# Recognition of a mormyrid pyrin domain-containing protein by a nanobody

The site on this pyrin domain-containing protein from Mormyridae posed a mixed chemical problem. Its helices set aliphatic side chains among charged ones, while neighbouring loops presented aromatic rings beside polar groups. A nanobody (VHH) had to cover the nonpolar surface without leaving buried polar atoms unpartnered.

Target sequence: MTGNSLTDLLLENLKELDDDQLKEFKWKLSHTKYKELKPLSRGQVKHLDRTDLADTMISSYMEVGALEVTLEILKNMTLNDLAGRLKEDLQKCNHIFNLSCFSYKF

Starting nanobody: QVQLVESGGGVVQPGRSLRLSCAASGFTSPAVLIGWYRQAPGKQRELVASIIRVGDLINYADSVKGRFTISRDNSKNTMYLQMNSLKPEDTAVYYCARLSYSEENPGEYELYWGQGTQVTVSS

A model of the two together, with the target as the first chain:
């Protein structure tokens, strides 16, 4: 298993957004504080495509923080089916002895 | 240096309760996942209960749903497993597990284990 499973999950979720939803997602990302994680600035995100946005979010929040922020924003956008699918995918990462979504050292 | 310290195991009669604790120390990053796994003699280690930080998602093995409750106290860096209505088939070594960013190689996750605590349920 490669070390990009959480990154792939984040990108897959951003790809589920249409262009109008992505614009709203980026707006919320730049205007909403989530727990200890500060909003990214409009300049950092306004013009990013889905791939660059995923990279920027991971750079700023780490993989888990990026997914937490994504889950919160999806719920705030009332995209509850997509938020639910993200939760299900994260629970699959916790399969016994196979944490395949995470890069880890044994 | 990082450490996971388990407590609360023992020998009890069927139907009784035990509470396991796992205190974490020395970690510089938050846990991505915390949980309890168990291994009975001759069996593979299996998930009992876990908390994934994202969304505070809690997962239980089917065999313990409704009887076991995982919880945590972040102010004490301690996780708990309340085990009610214990059955002989719950007999196992119980392991505290923590997945977090590696202390040695930032950007990688590392899975840390406690030493295990024996839970024996017998009449």
């Amino acid at each position: 298993m490669t070390g990009n499973s959480l990154t792939d999950l984040l990108l897959e979720n951003l790809k589920e957004l249409d262009d109008d939803q992505l614009k709203e997602f980026k707006w919320k990302l730049s205007h909403t504080k989530y727990k200890e994680l500060k909003p990214l600035s409009r300049g950092q995100v306004k013009h990013l495509d889905r791939t660059d946005l995923a990279d920027t979010m991971i750079s700023s929040y780490m993989e888990v923080g990026a997914l937490e922020v994504t889950l919160e924003i999806l719920k705030n956008m009332t995209l509850n089916d997509l938020a639910g699918r993200l939760k299900e995918d994260l629970q699959k990462c916790n399969h016994i002895f196979n944490l395949s979504c995470f890069s880890y050292k044994f | 240096q990082v450490q996971l310290v388990e407590s609360g195991g023992g020998v009890v009669q069927p139907g009784r309760s035990l509470r396991l604790s796992c205190a974490a120390s020395g970690f510089t990053s938050p846990a991505v996942l915390i949980g309890w796994y168990r291994q009975a003699p001759g069996k593979q280690r299996e998930l009992v209960a876990s908390i994934i930080r994202v969304g505070d998602l809690i997962n239980y093995a089917d065999s313990v749903k409704g009887r076991f409750t995982i919880s945590r106290d972040n102010s004490k860096n301690t996780m708990y497993l309340q085990m009610n209505s214990l059955k002989p088939e719950d007999t196992a070594v119980y392991y505290c597990a923590r997945l977090s960013y590696s202390e040695e190689n930032p950007g990688e996750y590392e899975l840390y284990w406690g030493q295990g605590t024996q839970v024996t349920v017998s009449s």

All structures and binding outcomes described here were predicted by computation rather than measured. Numbering is sequential along each chain and follows no antibody scheme.

In the starting model, the binder's CDR2 lay against the target's helices around Glu68 and Leu90, and CDR3 covered target Phe102 and Tyr104. Each mutant was made from, and compared with, the best design up to that point, called the parent.

## L99G

The CDR3 edit L99G was predicted to impair binding and was dropped. Binder Leu99 had rested against target Phe102 and Tyr104, whereas the mutant could not be placed reliably. Glycine probably left those rings uncovered and made the loop more flexible.

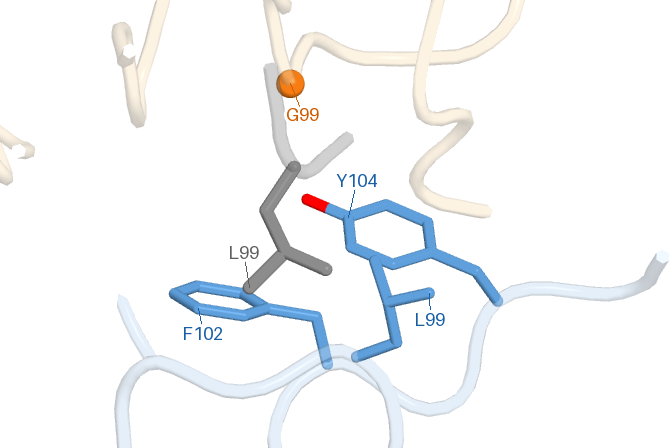
L99G beside target Leu99, Phe102 and Tyr104, with the old side chain gray, the new residue orange and the target blue. The close-ups each come from a single predicted structure, whose polar contacts are dashed; some don't hold up in repeat predictions, and the text doesn't count them.

## Y109R

Y109R, also in CDR3, was predicted to be deleterious, so the parent stood. Binder Tyr109 had hydrogen-bonded to target Glu63 and packed against Val64, Phe102, Ser103 and Tyr104. No dependable binding geometry emerged with arginine, which could in principle pair with glutamate but was presumably a poor substitute for the ring.

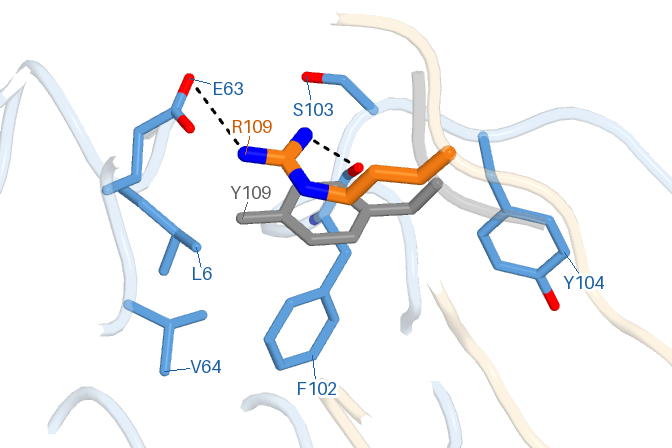
Y109R with target Glu63, Val64, Phe102 and Tyr104.

## P106R

P106R was predicted to be neutral and was not adopted. Pro106 in the binder's CDR3 had no persistent contact, and arginine only grazed target Met62, consistent with a position at the margin of the interface.

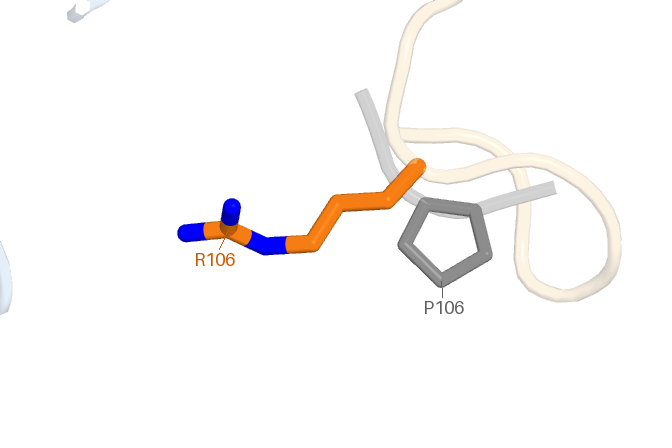
P106R, with no target residue near enough to draw.

## G107P

G107P was predicted to improve binding, and this mutant became the parent. Gly107 in CDR3 had made no lasting contact, while proline brushed target Ser60 and Met62, and binder Leu111 gained packing against target Tyr104. Because proline restricts the backbone, it may have favored a loop shape suited to the site.

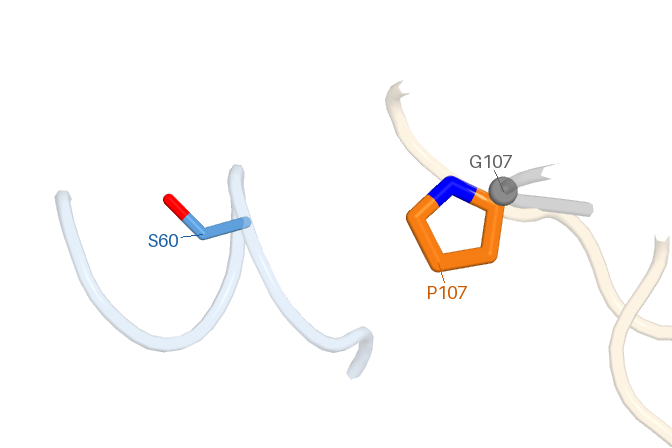
G107P near target Ser60.

## E104M

The E104M mutant was expected to be a weaker binder and was set aside. Glu104 in CDR3 had lightly touched target Lys105, and methionine found no regular partner. Opposite charges attract even without close packing, so removing the carboxylate may have cost a useful attraction.

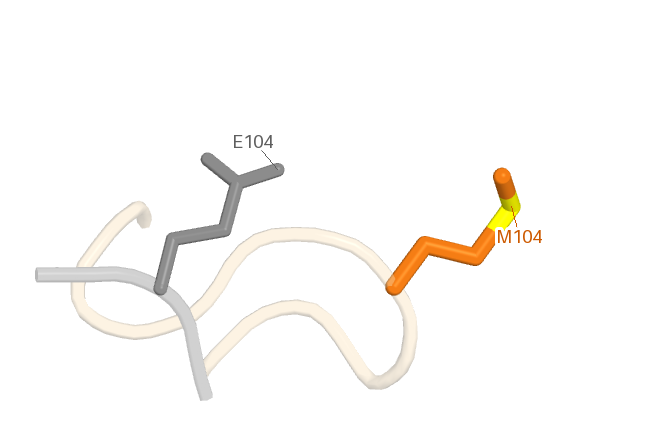
E104M, with no target residue within drawing range.

## I58Y, E104W and P107Y

Together, I58Y, E104W and P107Y were predicted to impair binding, and none was kept. In CDR2, Tyr58 preserved isoleucine's backbone hydrogen bond to target Gln91. In CDR3, Trp104 lost the light contact with target Lys105, and Tyr107 still skimmed target Met62 but no longer Ser60. Losing the charge or the proline's rigidity could have mattered, but their effects could not be separated.

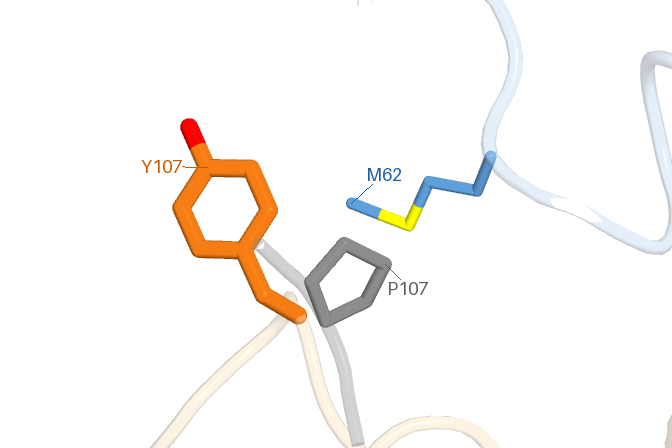
P107Y beside target Met62.

## S50Y

S50Y was predicted to be strongly deleterious, and serine stayed. Ser50 in CDR2 had hydrogen-bonded to target Asn94 in the starting model, though in this parent it only grazed target Phe97. The mutant gave no reliable complex, perhaps because there was too little room for a ring.

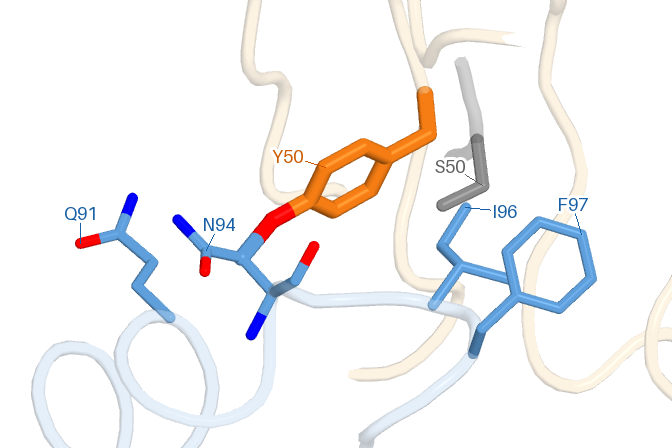
S50Y with target Gln91, Asn94, Ile96 and Phe97.

## L57Y

With L57Y, the nanobody was expected to be a much weaker binder, and the edit was discarded. Leu57 in CDR2 had nestled against target Leu90, Gln91 and Phe97, but the mutant's placement was uncertain. A longer, flat side chain ending in a hydroxyl probably fitted this surface less well than leucine.

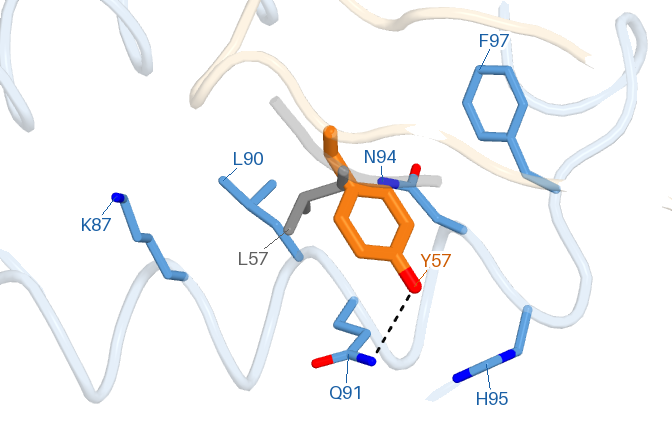
L57Y with target Lys87, Leu90, Gln91 and Phe97.

## E110R

The charge reversal E110R was predicted to impair binding, leaving the parent unchanged. At this CDR3 position, both glutamate and arginine made glancing contact with target Tyr104 and Lys105. Elsewhere, binder Val54 lost its packing against target Val64. Repulsion between arginine and the nearby lysine was a plausible cause.

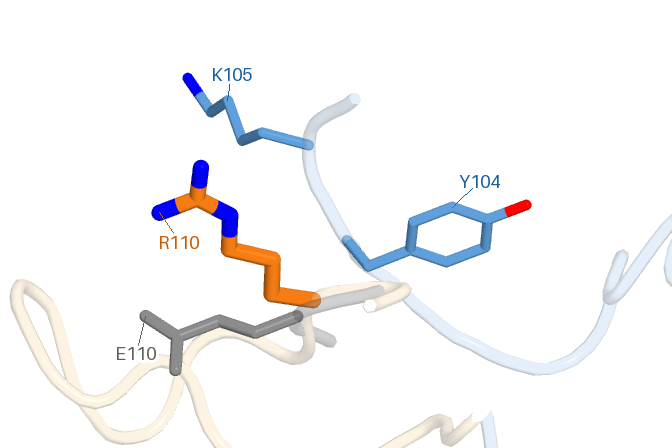
E110R beside target Tyr104 and Lys105.

## P30S, I52L and P106R

The combination of P30S, I52L and P106R was predicted to be highly beneficial, and all three edits entered the parent. In CDR1, Pro30 had brushed target Glu36, and serine brushed Lys35 as well. In CDR2, Leu52 lay against target Ile96 and Phe97, as isoleucine had. Binder position 106 had no stable contact before or after.

These small differences did not explain so large a gain. Leucine's different branching or serine's freer backbone might have eased the fit, but no single edit could be credited, and P106R alone had appeared neutral in an earlier parent.

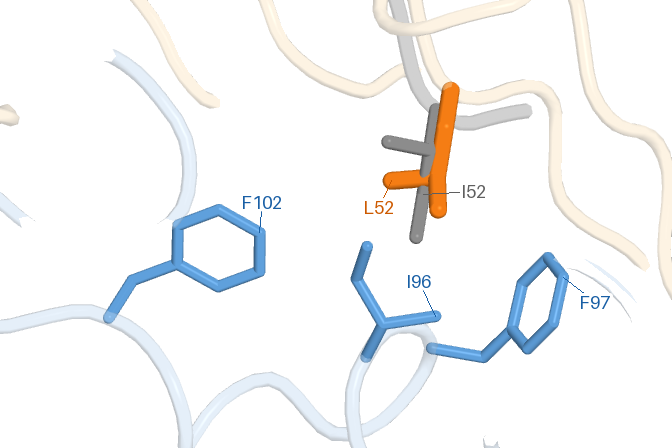
I52L with target Ile96, Phe97 and Phe102.

## D56G

D56G left predicted binding essentially unchanged and was not carried forward. Neither residue at this CDR2 position held a target contact. Elsewhere, binder Leu33 traded target Leu99 for Phe102, and binder Leu57 lost its packing against target Gln91. Binder Tyr101 gained packing against target Met62 and a hydrogen bond to the Tyr61 backbone. The gains and losses may have offset each other.

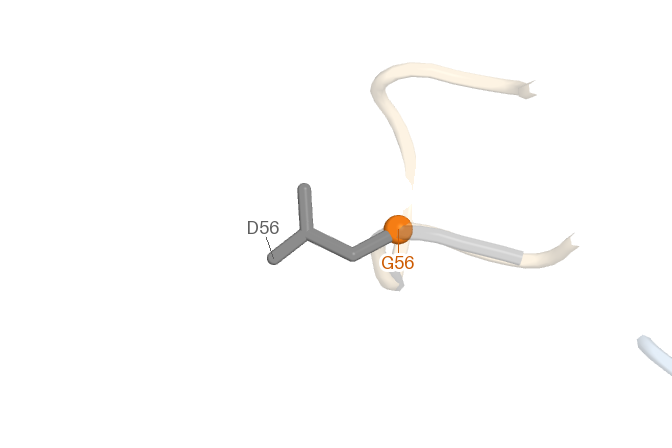
D56G, with no target residue close enough to show.

## L52F

L52F was predicted to be deleterious, so leucine remained. Binder Leu52 had contacted target Ile96 and Phe97, whereas phenylalanine met Val64, Leu90, Cys93 and Asn94 as the nanobody shifted. Binder Val32 gained target Val64, and binder Leu33 gained target Asn94 and His95. Binder Leu33 and Tyr37 left target Leu99, and binder Arg53 stopped packing against target Lys35. The bulkier ring may have fitted poorly despite its new neighbours.

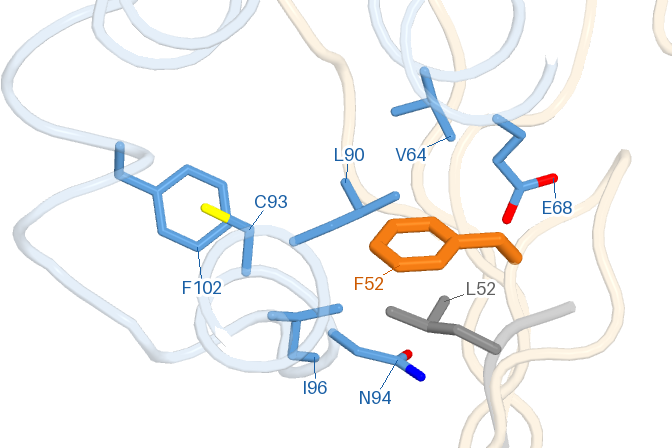
L52F with target Val64, Leu90, Cys93, Asn94 and Ile96.

## E110Y

E110Y was expected to give a weaker binder and was dropped. Tyrosine packed against target Lys105, where binder Glu110 had only skimmed that residue and Tyr104. Both replacements tried here removed a negative charge, suggesting that attraction to the lysine mattered more than closer packing.

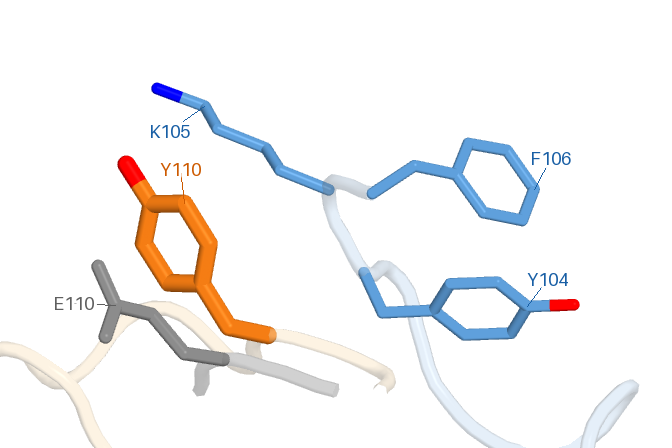
E110Y with target Tyr104, Lys105 and Phe106.

## S50D, V54T and Y101N

S50D, V54T and Y101N were jointly predicted to impair binding severely, and the parent was retained. Binder Ser50 had grazed target Phe97, Val54 had covered target Val64 and Glu68, and Tyr101 had lain against target Glu36 and Leu37. The mutant could not be positioned with confidence. Each edit increased polarity, probably raising the cost of shedding water, although their individual shares were unknown.

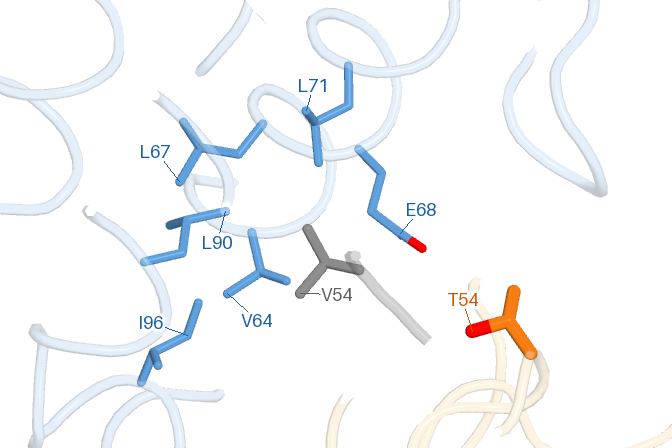
V54T with target Val64, Leu67, Glu68 and Leu90.

## V32L

The CDR1 edit V32L was predicted to be strongly deleterious and was not kept. Valine had lightly touched target Glu36 and Phe102, while leucine pressed against Val64. Binder Val54 and Tyr101 gained packing against target Leu90 and Met62, respectively, but binder Arg53 approached the like-charged target Lys35. Binder Leu57 lost target Phe97, and target Lys105 lost both its packing with binder Glu108 and its backbone hydrogen bond with Tyr109. The added bulk seemed to disturb the fit well beyond CDR1.

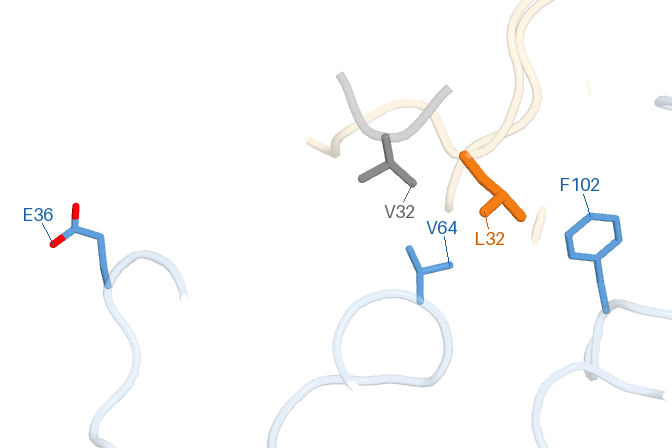
V32L with target Glu36, Val64 and Phe102.

## E103D

The E103D mutant was expected to be a stronger binder and became the parent. Neither acid at this CDR3 position made a steady contact, yet the nanobody moved. Binder Val32 gained target Val64, and binder Leu33 gained target Asn94 and His95. Binder Leu33 and Tyr37 left target Leu99, and binder Leu52 left target Ile96.

The shorter side chain may have acted through loop shape. Similar contact changes had accompanied L52F with the opposite outcome, so they alone did not explain the gain.

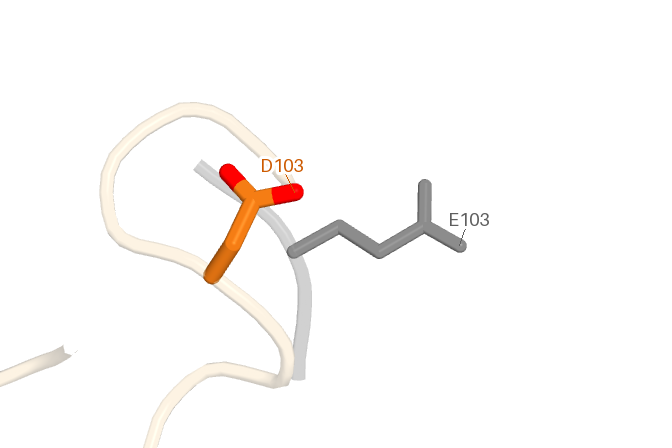
E103D, with no target residue near enough to appear.

## L57K

L57K was predicted to impair binding greatly and was discarded. Binder Leu57 had packed against target Lys87, Leu90 and Gln91 and made a backbone hydrogen bond to Asn94. Lysine yielded no trustworthy arrangement. A positive charge beside target Lys87 was probably unfavorable, and the earlier tyrosine result suggested that leucine's nonpolar shape also mattered.

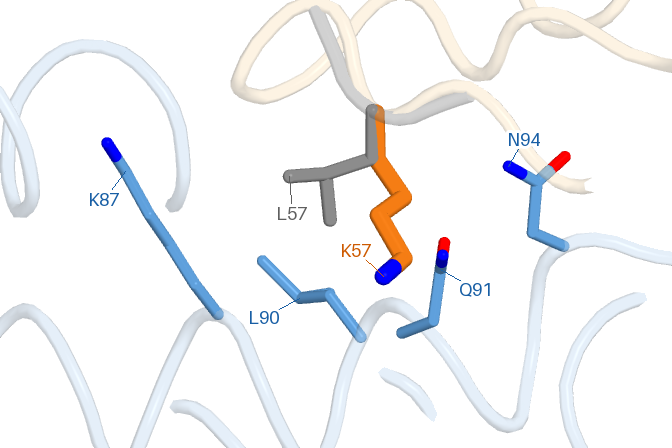
L57K with target Lys87, Leu90, Gln91 and Asn94.

## The design carrying P30S, I52L, E103D, P106R and G107P

The best design overall carried these five edits. It had a confidently modelled interface and was expected to be a much stronger binder than the starting nanobody.

Final sequence: QVQLVESGGGVVQPGRSLRLSCAASGFTSSAVLIGWYRQAPGKQRELVASILRVGDLINYADSVKGRFTISRDNSKNTMYLQMNSLKPEDTAVYYCARLSYSDENRPEYELYWGQGTQVTVSS

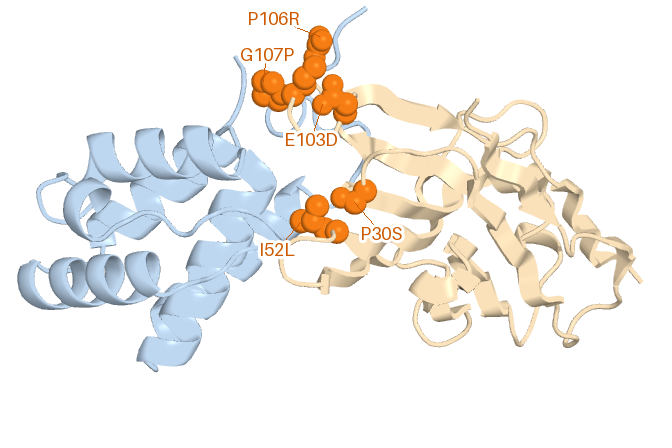
The final complex, with the target pale blue, the binder pale orange and side chains that differ from the start as orange spheres.

## What this target wanted from a binder

The predictions favored aliphatic side chains at binder positions 52, 54 and 57, gathered around target Leu90, with binder Arg53 forming a salt bridge to target Glu68. In CDR3, they favored Leu99 and Tyr109 over target Phe102 and Tyr104, with Tyr109 also hydrogen-bonding to target Glu63. Binder Leu33 and the framework residues Tyr37, Leu47 and Trp113 covered the target loop from His95 to Phe97, although these, like Arg53, were never edited.

At the margins, the predictions favored binder glutamates at 104 and 110, near target Lys105, along with proline at 107 and aspartate at 103. Binder positions 32 and 50 fared best with their small valine and serine. The changes to avoid, by these predictions, were added bulk at 32, 50 or 52, tyrosine or lysine at 57, loss of the packing groups at 99 and 109, and removal of the negative charge at 104 or 110.